# Side-chain replacements in an antibody Fv against an endospore appendage protein

An asparagine stands out at this site, a polar residue set between a methionine and a leucine where a loop runs into a strand. It belongs to the target, an endospore appendages core domain-containing protein from Bacillaceae.

Target sequence: MHGRKNGKQRPLCIAFPAPVSCPPCSSVCNVVCNEICGNILLNDRVMNLEIWKRGIIGKSTVTVAVFNSTMSNSSIKVTIIRVIGNPVEFIVPFGNTLSTTVDDAKSVIVSQENVGSTEGKYCLEVCFAVSG

Starting Fv: VH: QVQLQESGPGLVKPSQTLSLTCSFSGFSLASGQTNAGWIRQPSGKGLEWLAHIYPNGTTAYNPSLKSRLTISKDTSKNQVSLKITSVTAADTAVYFCAHMERGPYYYDYWGQGTLVTVSS VL: DIQMTQSTSSLSASVGDRVTITCRASQSQVYFLNWYQQKPGKAVKLLIYYINNLASGVPSRFSGSGSGTDYTLTISSLQQEDFATYFCQQTWAYPWTFGQGTKLEIK

Computed backbone of the complex, before any changes:
């Protein structure tokens, strides 16, 4: 018995949707994206929460979506710390979802803008290049 | 440019209420977001945060003085005020007001300070 | 409460020196850590916000760094106008607290 198909391609991923479009790369363009979602509860004792911290060596692109419930009495300040450069910041008023995409992200922090009680949700898409 | 100027009584007797006012220029509290606080410095000592008022009118106080402090705003006069009740000699300090303009959680504009002495 | 400690109260240096001022937090991961400059009779000036971000109009010779509990302000080439008192501040948790200050004096 003979006949092994000679494949030279790396496994890109077990992709369910189509692969993410690669930005220009110098040699190999493999992108891994993870989705992370959770709840936000902030108050006078927990006024800041780091919802994501880079744990892998290499650059990460993060798309951050934050929902602030209509039950909250403070806006949510989202701070995305980059490895190099100024933080990217935006404010999510009650009852709204706002999002942004930041390259070279190091940390994502959600904060109460005011004293109060705040509830919401977040979703992150964290993308990074994997060399093969 | 945003400028802040503290105004106070200079001298206050023990047990009285100390009233301080911070006047803003180059920034409107009515049309802008009030995001201001008070910090004090006793002679030869460090800085002590006292109180903060946020854009939505909520307030935060240093718990070491919390029952004695009241921070408020008057947007028609473009002013933020601080009251400290039942003062003692320990309240003698230079009092600063400060504003958070670009982002929360750092004071990017400060007044020059006003000295308040508590003495009989 | 998060306590901020500047163990050095006074530091002597000459114009042109590289100066490092340190600040220690009583807990780890204080991301809202700011540095201020105070000169007598003048308004306090923001230098660095969120550990390492240079405030508008501040000369590039100032820089901040740190992680965990240990944070530093560095002046890469000291100028005559830099002799002042320097405070760190945390705004991560109430009450917001300052270090005791480090006075930078002419040697």
């Amino acid at each position: 018995m003979h006949g092994r198909k000679n494949g030279k391609q790396r496994p890109l991923c077990i992709a369910f949707p189509a692969p993410v479009s690669c930005p220009p790369c110098s040699s190999v363009c493999n992108v891994v994206c993870n989705e992370i979602c959770g709840n936000i509860l902030l108050n006078d004792r927990v006024m800041n929460l780091e919802i994501w911290k880079r744990g892998i060596i290499g650059k990460s692109t993060v798309t951050v979506a934050v929902f602030n419930s209509t039950m909250s009495n403070s806006s949510i300040k989202v701070t995305i710390i980059r490895v190099i450069g100024n933080p990217v910041e935006f404010i999510v008023p009650f009852g709204n979802t706002l999002s942004t995409t930041v390259d070279d992200a190091k940390s994502v922090i959600v904060s109460q803008e005011n004293v109060g009680s705040t509830e919401g949700k977040y979703c992150l898409e964290v993308c990074f290049a994997v060399s093969g | 440019q945003v400028q802040l100027q503290e105004s106070g009584p200079g001298l206050v007797k023990p047990s009285q209420t100390l009233s301080l006012t911070c006047s803003f220029s180059g920034f409107s509290l009515a049309s802008g977001q009030t995001n201001a606080g008070w910090i004090r410095q006793p002679s030869g000592k460090g800085l002590e945060w006292l109180a903060h008022i946020y854009p939505n009118g909520t307030t935060a106080y240093n718990p070491s003085l919390k029952s004695r402090l009241t921070i408020s705003k008057d947007t028609s006069k473009n002013q933020v005020s601080l009251k400290i009740t039942s003062v003692t000699a320990a309240d003698t300090a230079v009092y600063f007001c400060a504003h958070m303009e670009r982002g929360p959680y750092y004071y990017d504009y400060w007044g020059q300070g006003t000295l308040v002495t508590v003495s009989s | 409460d998060i306590q901020m400690t500047q163990s050095t109260s006074s530091l002597s240096a000459s114009v042109g020196d590289r100066v490092t001022i340190t600040c220690r937090a009583s807990q780890s991961q204080v991301y809202f850590l700011n540095w201020y400059q105070q000169k007598p009779g003048k308004a306090v000036k923001l230098l660095i916000y969120y550990i390492n971000n240079l405030a508008s109009g501040v000369p590039s010779r100032f820089s901040g760094s740190g992680s965990g509990t240990d944070y530093t302000l560095t002046i890469s080439s000291l100028q005559q106008e830099d002799f002042a008192t320097y405070f760190c501040q945390q705004t991560w948790a109430y009450p917001w607290t300052f270090g005791q200050g480090t006075k930078l004096e002419i040697k």

All structures here are modelled, and every statement about binding is a prediction drawn from those modelled interfaces, with nothing measured. Binder residues are marked heavy or light, and numbering is sequential along each chain rather than following an antibody scheme.

## Light Y94F

With light Y94F, predicted binding is greatly improved over the start. This CDR-L3 ring lies against target M47 and V115 with or without its hydroxyl, and those nonpolar neighbours plausibly prefer plain phenylalanine. The gain comes even though heavy T58 loses a hydrogen bond to the target V115 backbone and heavy Y105 leaves target M47. The replacement is carried forward.

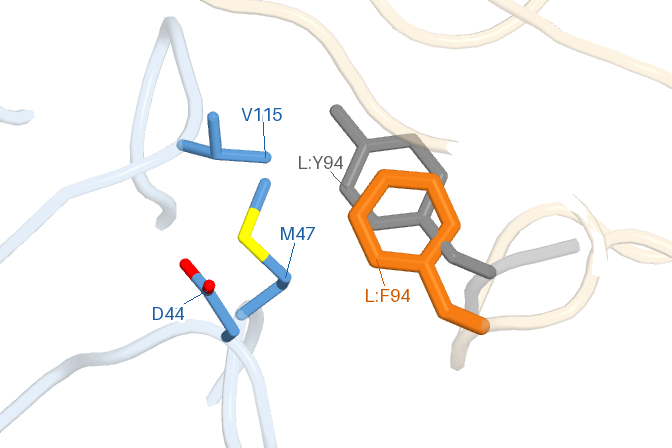
Light Y94F near target D44, M47 and V115, with the old side chain gray, the new one orange and target residues blue. In every panel, a dashed line is a polar contact in that particular model; the discussion ignores those that don't recur across predictions.

## Light Y31K/Y50E

Light Y31K/Y50E is far less likely to bind, by the model, than the best design so far. Light Y31 hydrogen-bonds to target E50 and rests against it and I109, while light Y50 only grazes target K77 and E89. The variant cannot be placed reliably, so there are no new contacts to explain the loss.

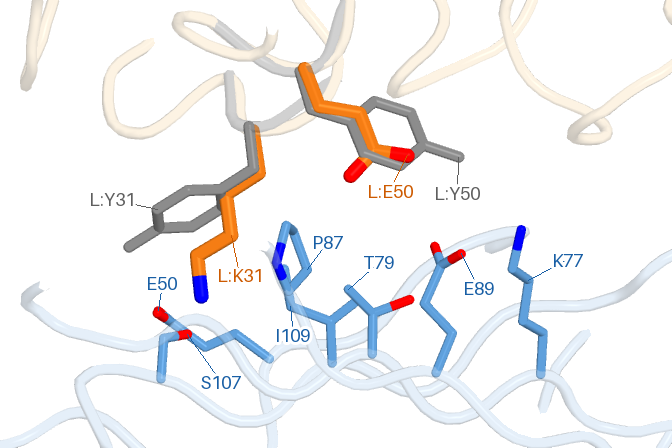
Light Y31K/Y50E laid onto the earlier design's pose, near target E50, K77, E89 and I109.

## Heavy N56L/T59V

Predicted affinity decreases with heavy N56L/T59V. In CDR-H2, position 56 still meets target N114, and position 59 remains at the fringe of target V115. These contacts do not explain the drop, and the pair is set aside.

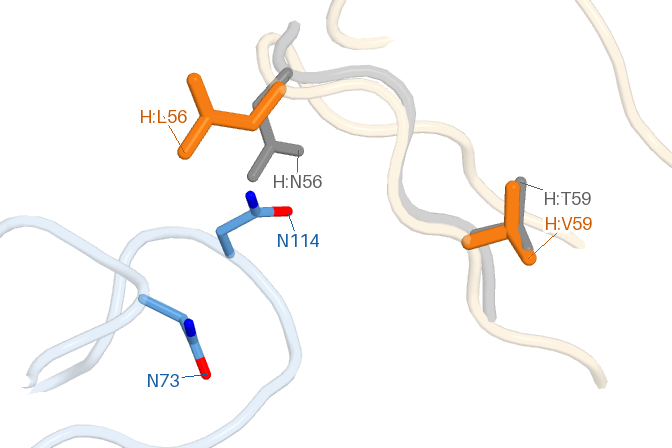
Heavy N56L/T59V with target N73 and N114.

## Heavy P104S/light Q29D

The heavy P104S/light Q29D variant is predicted to bind more tightly. Light Q29 in CDR-L1 hardly reaches target E50 and K53, whereas aspartate forms a salt bridge with K53.

In CDR-H3, serine gives up most of proline's contact with target K77. However, the heavy G103 backbone now hydrogen-bonds to that lysine, and heavy R102 gains a salt bridge to target E113. Removing proline may let the loop settle differently, although neither replacement is tested alone. Both are kept.

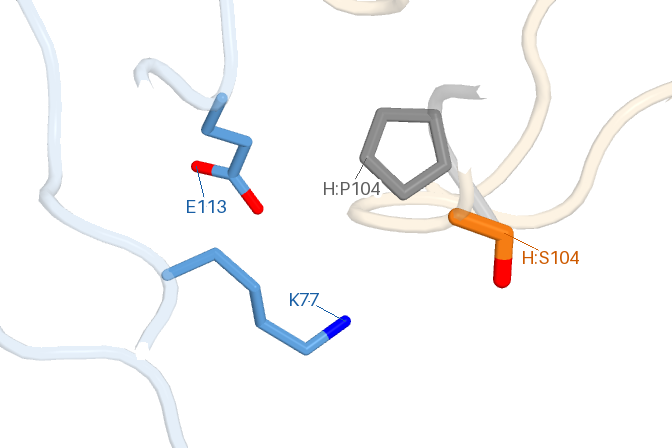
Heavy P104S with target K77 and E113.

## Heavy Y105D/light N53R

Heavy Y105D/light N53R leaves predicted binding essentially unchanged. Heavy Y105 lies against target N48 and S111 and hydrogen-bonds to the Q112 backbone; aspartate trades all this for a salt bridge to target K77. Light R53 keeps the contact with target P87 and adds hydrogen bonds to N86 and the G85 backbone. Gains and losses may cancel, and neither replacement is kept.

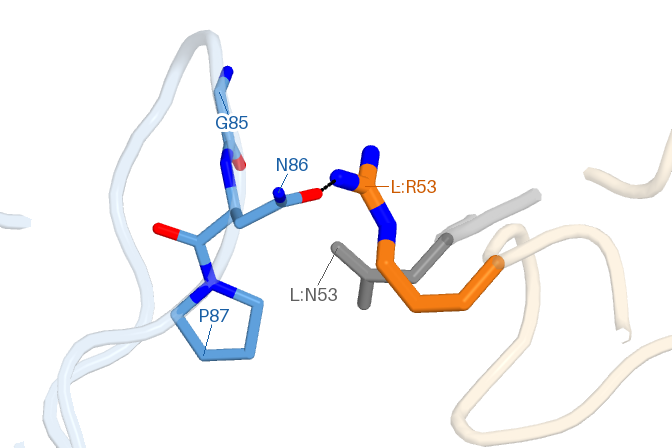
Light N53R with target G85, N86 and P87.

## Heavy N56L/light F32T

Heavy N56L/light F32T is computed to be strongly unfavorable. Beforehand, heavy N56 touches target N114, and light F32 in CDR-L1 covers target N48 and I109. Afterwards, the model finds no dependable arrangement. Threonine may be too small to stand in for the ring, but the heavy replacement could contribute too.

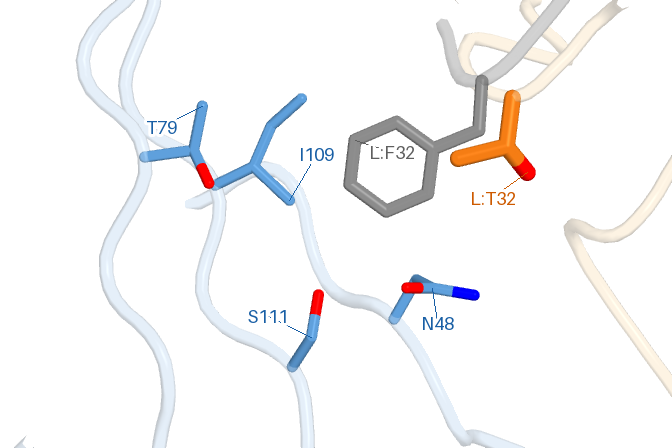
Light F32T with target N48, T79, I109 and S111.

## Heavy T58E/light W92S

Predicted affinity decreases sharply for heavy T58E/light W92S. Heavy position 58 stays against target V115. Light W92 in CDR-L3 spans target N48, L49 and I109 and hydrogen-bonds to N48 through its own backbone, while serine only skims target residues R45 to N48. The Fv shifts, and the light D29 salt bridge breaks. Losing the large ring is the likelier cause, though this pair does not isolate it.

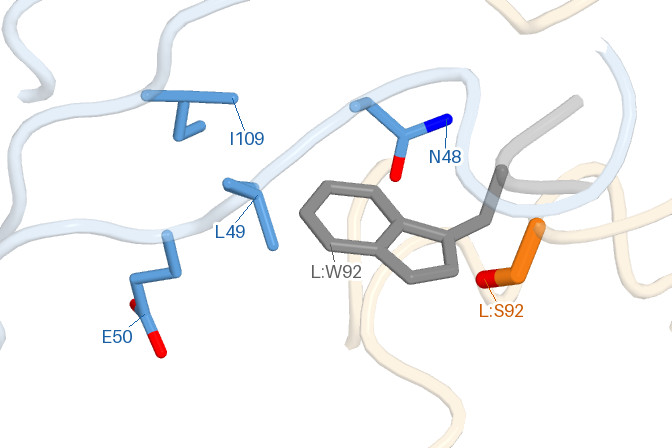
Light W92S with target N48, L49, E50 and I109.

## Light W92R

Light W92R on its own is predicted to bind much more weakly. The tryptophan's contacts give way to a backbone-to-backbone hydrogen bond with target M47. Light D29 also parts from target K53, and light N53 from target P87. Arginine is long, but it apparently cannot supply the broad, flat surface that seats the light chain.

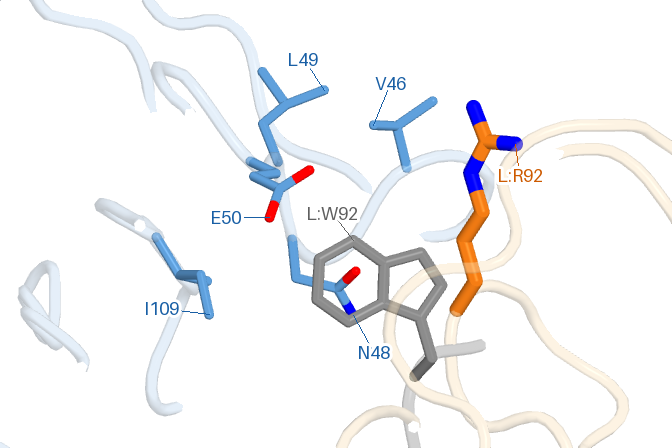
Light W92R with target V46, N48, L49, E50 and I109.

## Heavy Y54F

Predicted binding stays about level with heavy Y54F. The CDR-H2 ring keeps target N114 and V115 and exchanges E113 for M47, while heavy N56 and T58 gain hydrogen bonds to the target loop. The hydroxyl seems dispensable, but with no clear benefit the tyrosine stays.

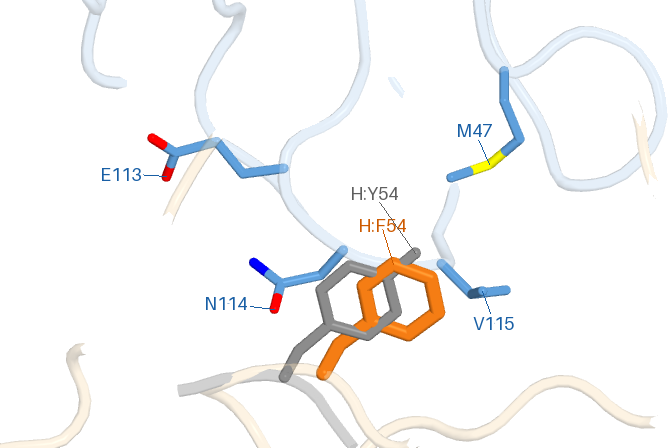
Heavy Y54F with target M47, E113, N114 and V115.

## Light F32N

Light F32N greatly reduces predicted binding. Phenylalanine covers target N48 and I109, whereas asparagine scarcely reaches N48. This single replacement isolates the position and suggests that it needs a bulky nonpolar face, which also fits the earlier threonine variant.

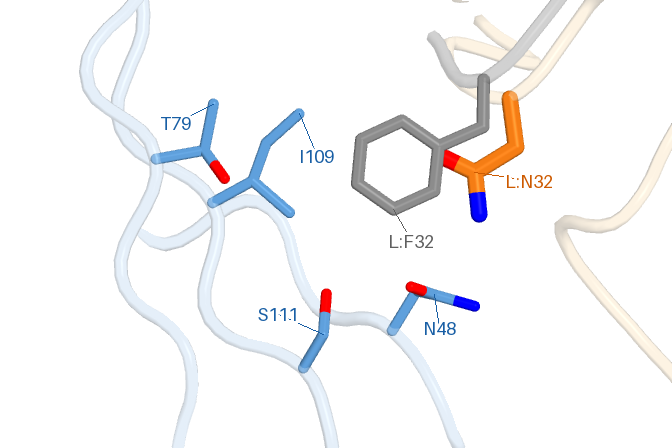
Light F32N with target N48, T79, I109 and S111.

## Heavy T58W/R102M

By the model, heavy T58W/R102M is much less likely to bind. Methionine still touches target E113 but cannot form arginine's salt bridge. Tryptophan adds target D44 to the V115 contact, and its neighbours rearrange: heavy P55 and N56 gain contacts, while heavy Y54 loses target E113 and N114 and light F94 loses target V115. Lost charge pairing, crowding or both could be responsible.

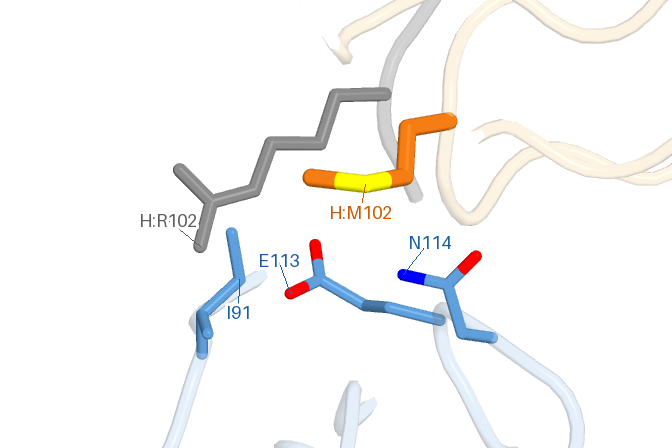
Heavy R102M with target I91, E113 and N114.

## Heavy T59A/light N53Q

Heavy T59A/light N53Q is computed to be roughly neutral. Heavy position 59 remains marginal to target V115, and light Q53 in CDR-L2 leans on target P87 as asparagine does. These positions appear to tolerate modest changes, and the best design so far stands.

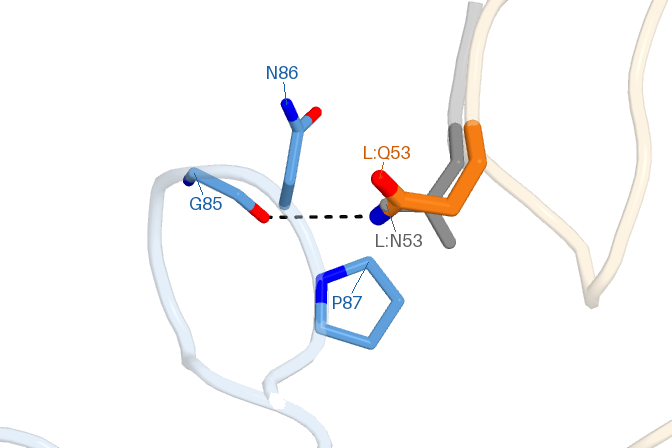
Light N53Q with target G85, N86 and P87.

## Heavy S104D/light Y31T

Predicted affinity increases with heavy S104D/light Y31T. Aspartate turns a glancing contact with target K77 into a salt bridge, despite sitting near the like charge of target E89. Light T31 covers less of target E50 than tyrosine does but retains the hydrogen bond to it and the contact with I109.

Nearby, light W92 reaches target E50, light Y50 meets target T79, and the light T91 backbone hydrogen-bonds to target N48. The new charge pair and a closer light-chain fit may both help. Both replacements are carried forward.

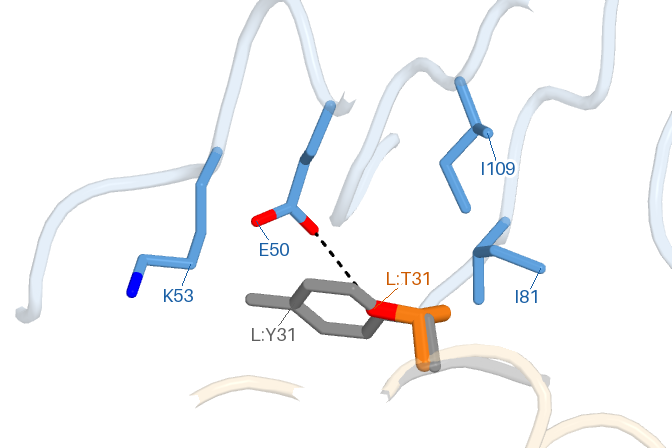
Light Y31T with target E50, K53, I81 and I109.

## Heavy A60D/light W92P

For heavy A60D/light W92P, predicted binding is severely reduced. Heavy A60 only brushes target V115, whereas light W92 now spreads across target N48, L49, E50 and I109. No trustworthy complex emerges for the variant. Proline removes the indole and constrains the backbone, making it the likelier cause, although the added charge is not tested separately.

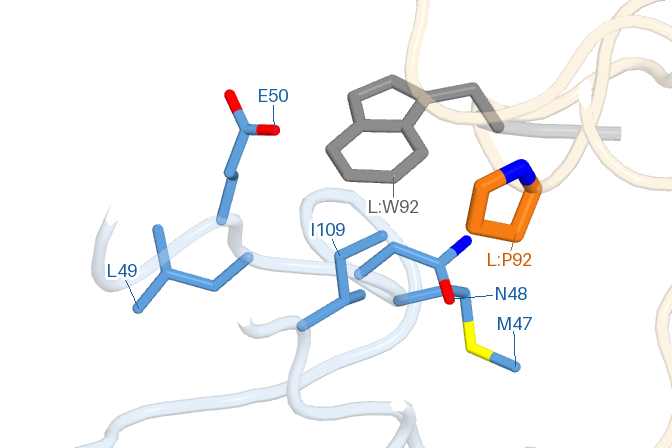
Light W92P laid onto the earlier design's pose, near target M47, N48, L49, E50 and I109.

## Light W92Y

Light W92Y is predicted to bind far more weakly. Tyrosine makes only faint contact along target R45 to N48, abandoning L49, E50 and I109, and the light D29 salt bridge disappears again. Aromatic character alone seems insufficient; the size and shape of the fused rings probably matter.

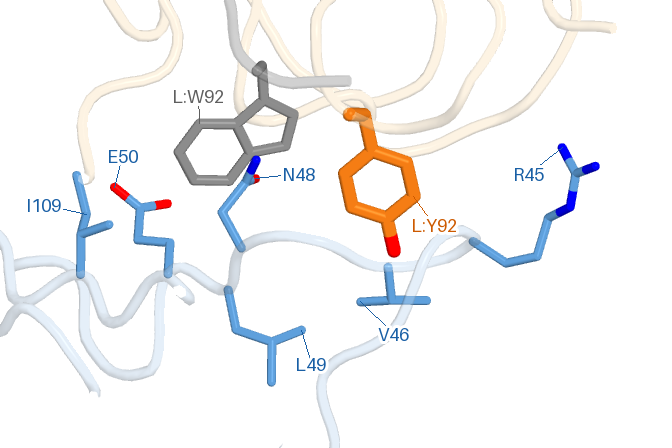
Light W92Y with target R45, V46, N48, L49, E50 and I109.

## Heavy Y54F on the updated design

Heavy Y54F, now in the presence of heavy D104 and light T31, leaves predicted affinity about the same. The ring again swaps target E113 for M47 while holding N114 and V115, and the heavy N56 backbone gains a hydrogen bond to target N114. Tyrosine is retained.

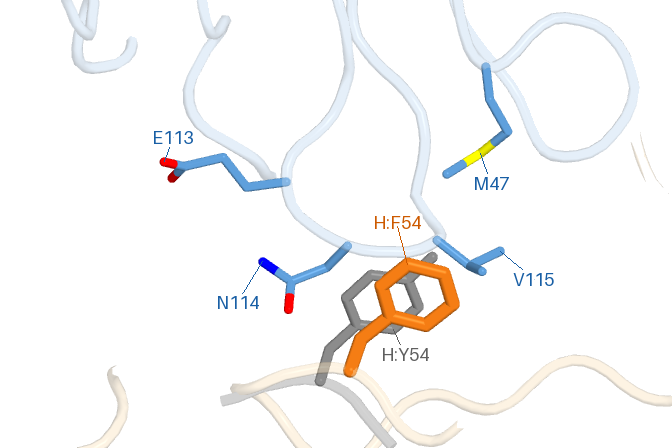
Heavy Y54F beside target M47, E113, N114 and V115.

## Heavy Y54F/light W92F

Heavy Y54F/light W92F is computed to be highly unfavorable. Heavy F54 makes the same contacts as in the previous variant, but light F92 has no lasting hold on the target. Light D29 loses its salt bridge to target K53, and light T31 its hydrogen bond to target E50. Since heavy Y54F alone is neutral on this background, the loss points to light W92F, presumably because the smaller ring cannot span the patch.

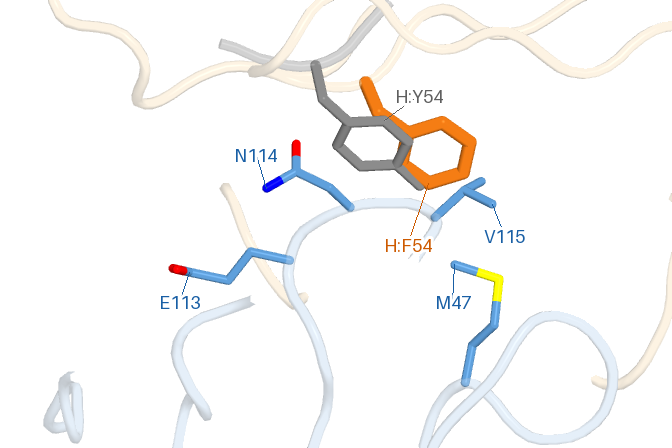
Heavy Y54F with target M47, E113, N114 and V115 drawn.

## What this target wants from a binder

The best design overall carries heavy P104D and light Q29D/Y31T/Y94F. It is predicted to bind much more tightly than the start, and its interface is modelled with confidence.

Final Fv: VH: QVQLQESGPGLVKPSQTLSLTCSFSGFSLASGQTNAGWIRQPSGKGLEWLAHIYPNGTTAYNPSLKSRLTISKDTSKNQVSLKITSVTAADTAVYFCAHMERGDYYYDYWGQGTLVTVSS VL: DIQMTQSTSSLSASVGDRVTITCRASQSDVTFLNWYQQKPGKAVKLLIYYINNLASGVPSRFSGSGSGTDYTLTISSLQQEDFATYFCQQTWAFPWTFGQGTKLEIK

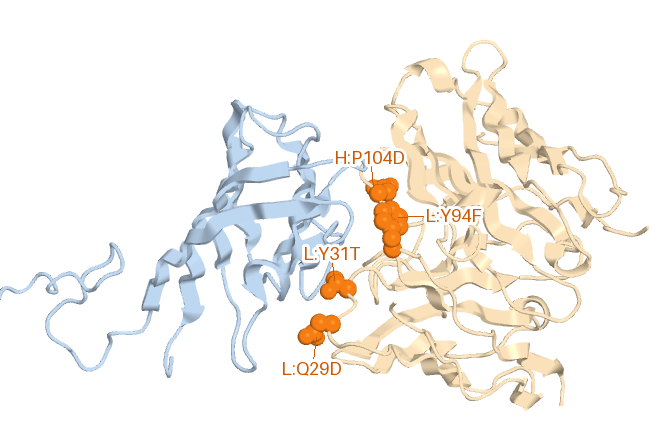
The whole final complex, with the target pale blue, the binder pale orange and side chains that differ from the start as orange spheres.

Above all, the predictions favor large aromatic faces over target N48 and I109: tryptophan at light 92 and phenylalanine at light 32. Beside target M47 and V115, they prefer phenylalanine to tyrosine at light 94.

Around that core, they favor complementary charges: light D29 with target K53, heavy D104 with target K77, and heavy R102 with target E113. The evidence for each comes from paired replacements, so their individual worth is uncertain.

There is some freedom elsewhere. Heavy 54 accepts tyrosine or phenylalanine, threonine at light 31 is enough to hydrogen-bond to target E50, and heavy T59A/light N53Q makes little predicted difference.

The predictions argue against a small polar residue at light 32, and against the combinations light Y31K/Y50E, heavy T58W/R102M and, less strongly, heavy N56L/T59V. Most consistently, they argue against replacing light W92, even with another aromatic residue.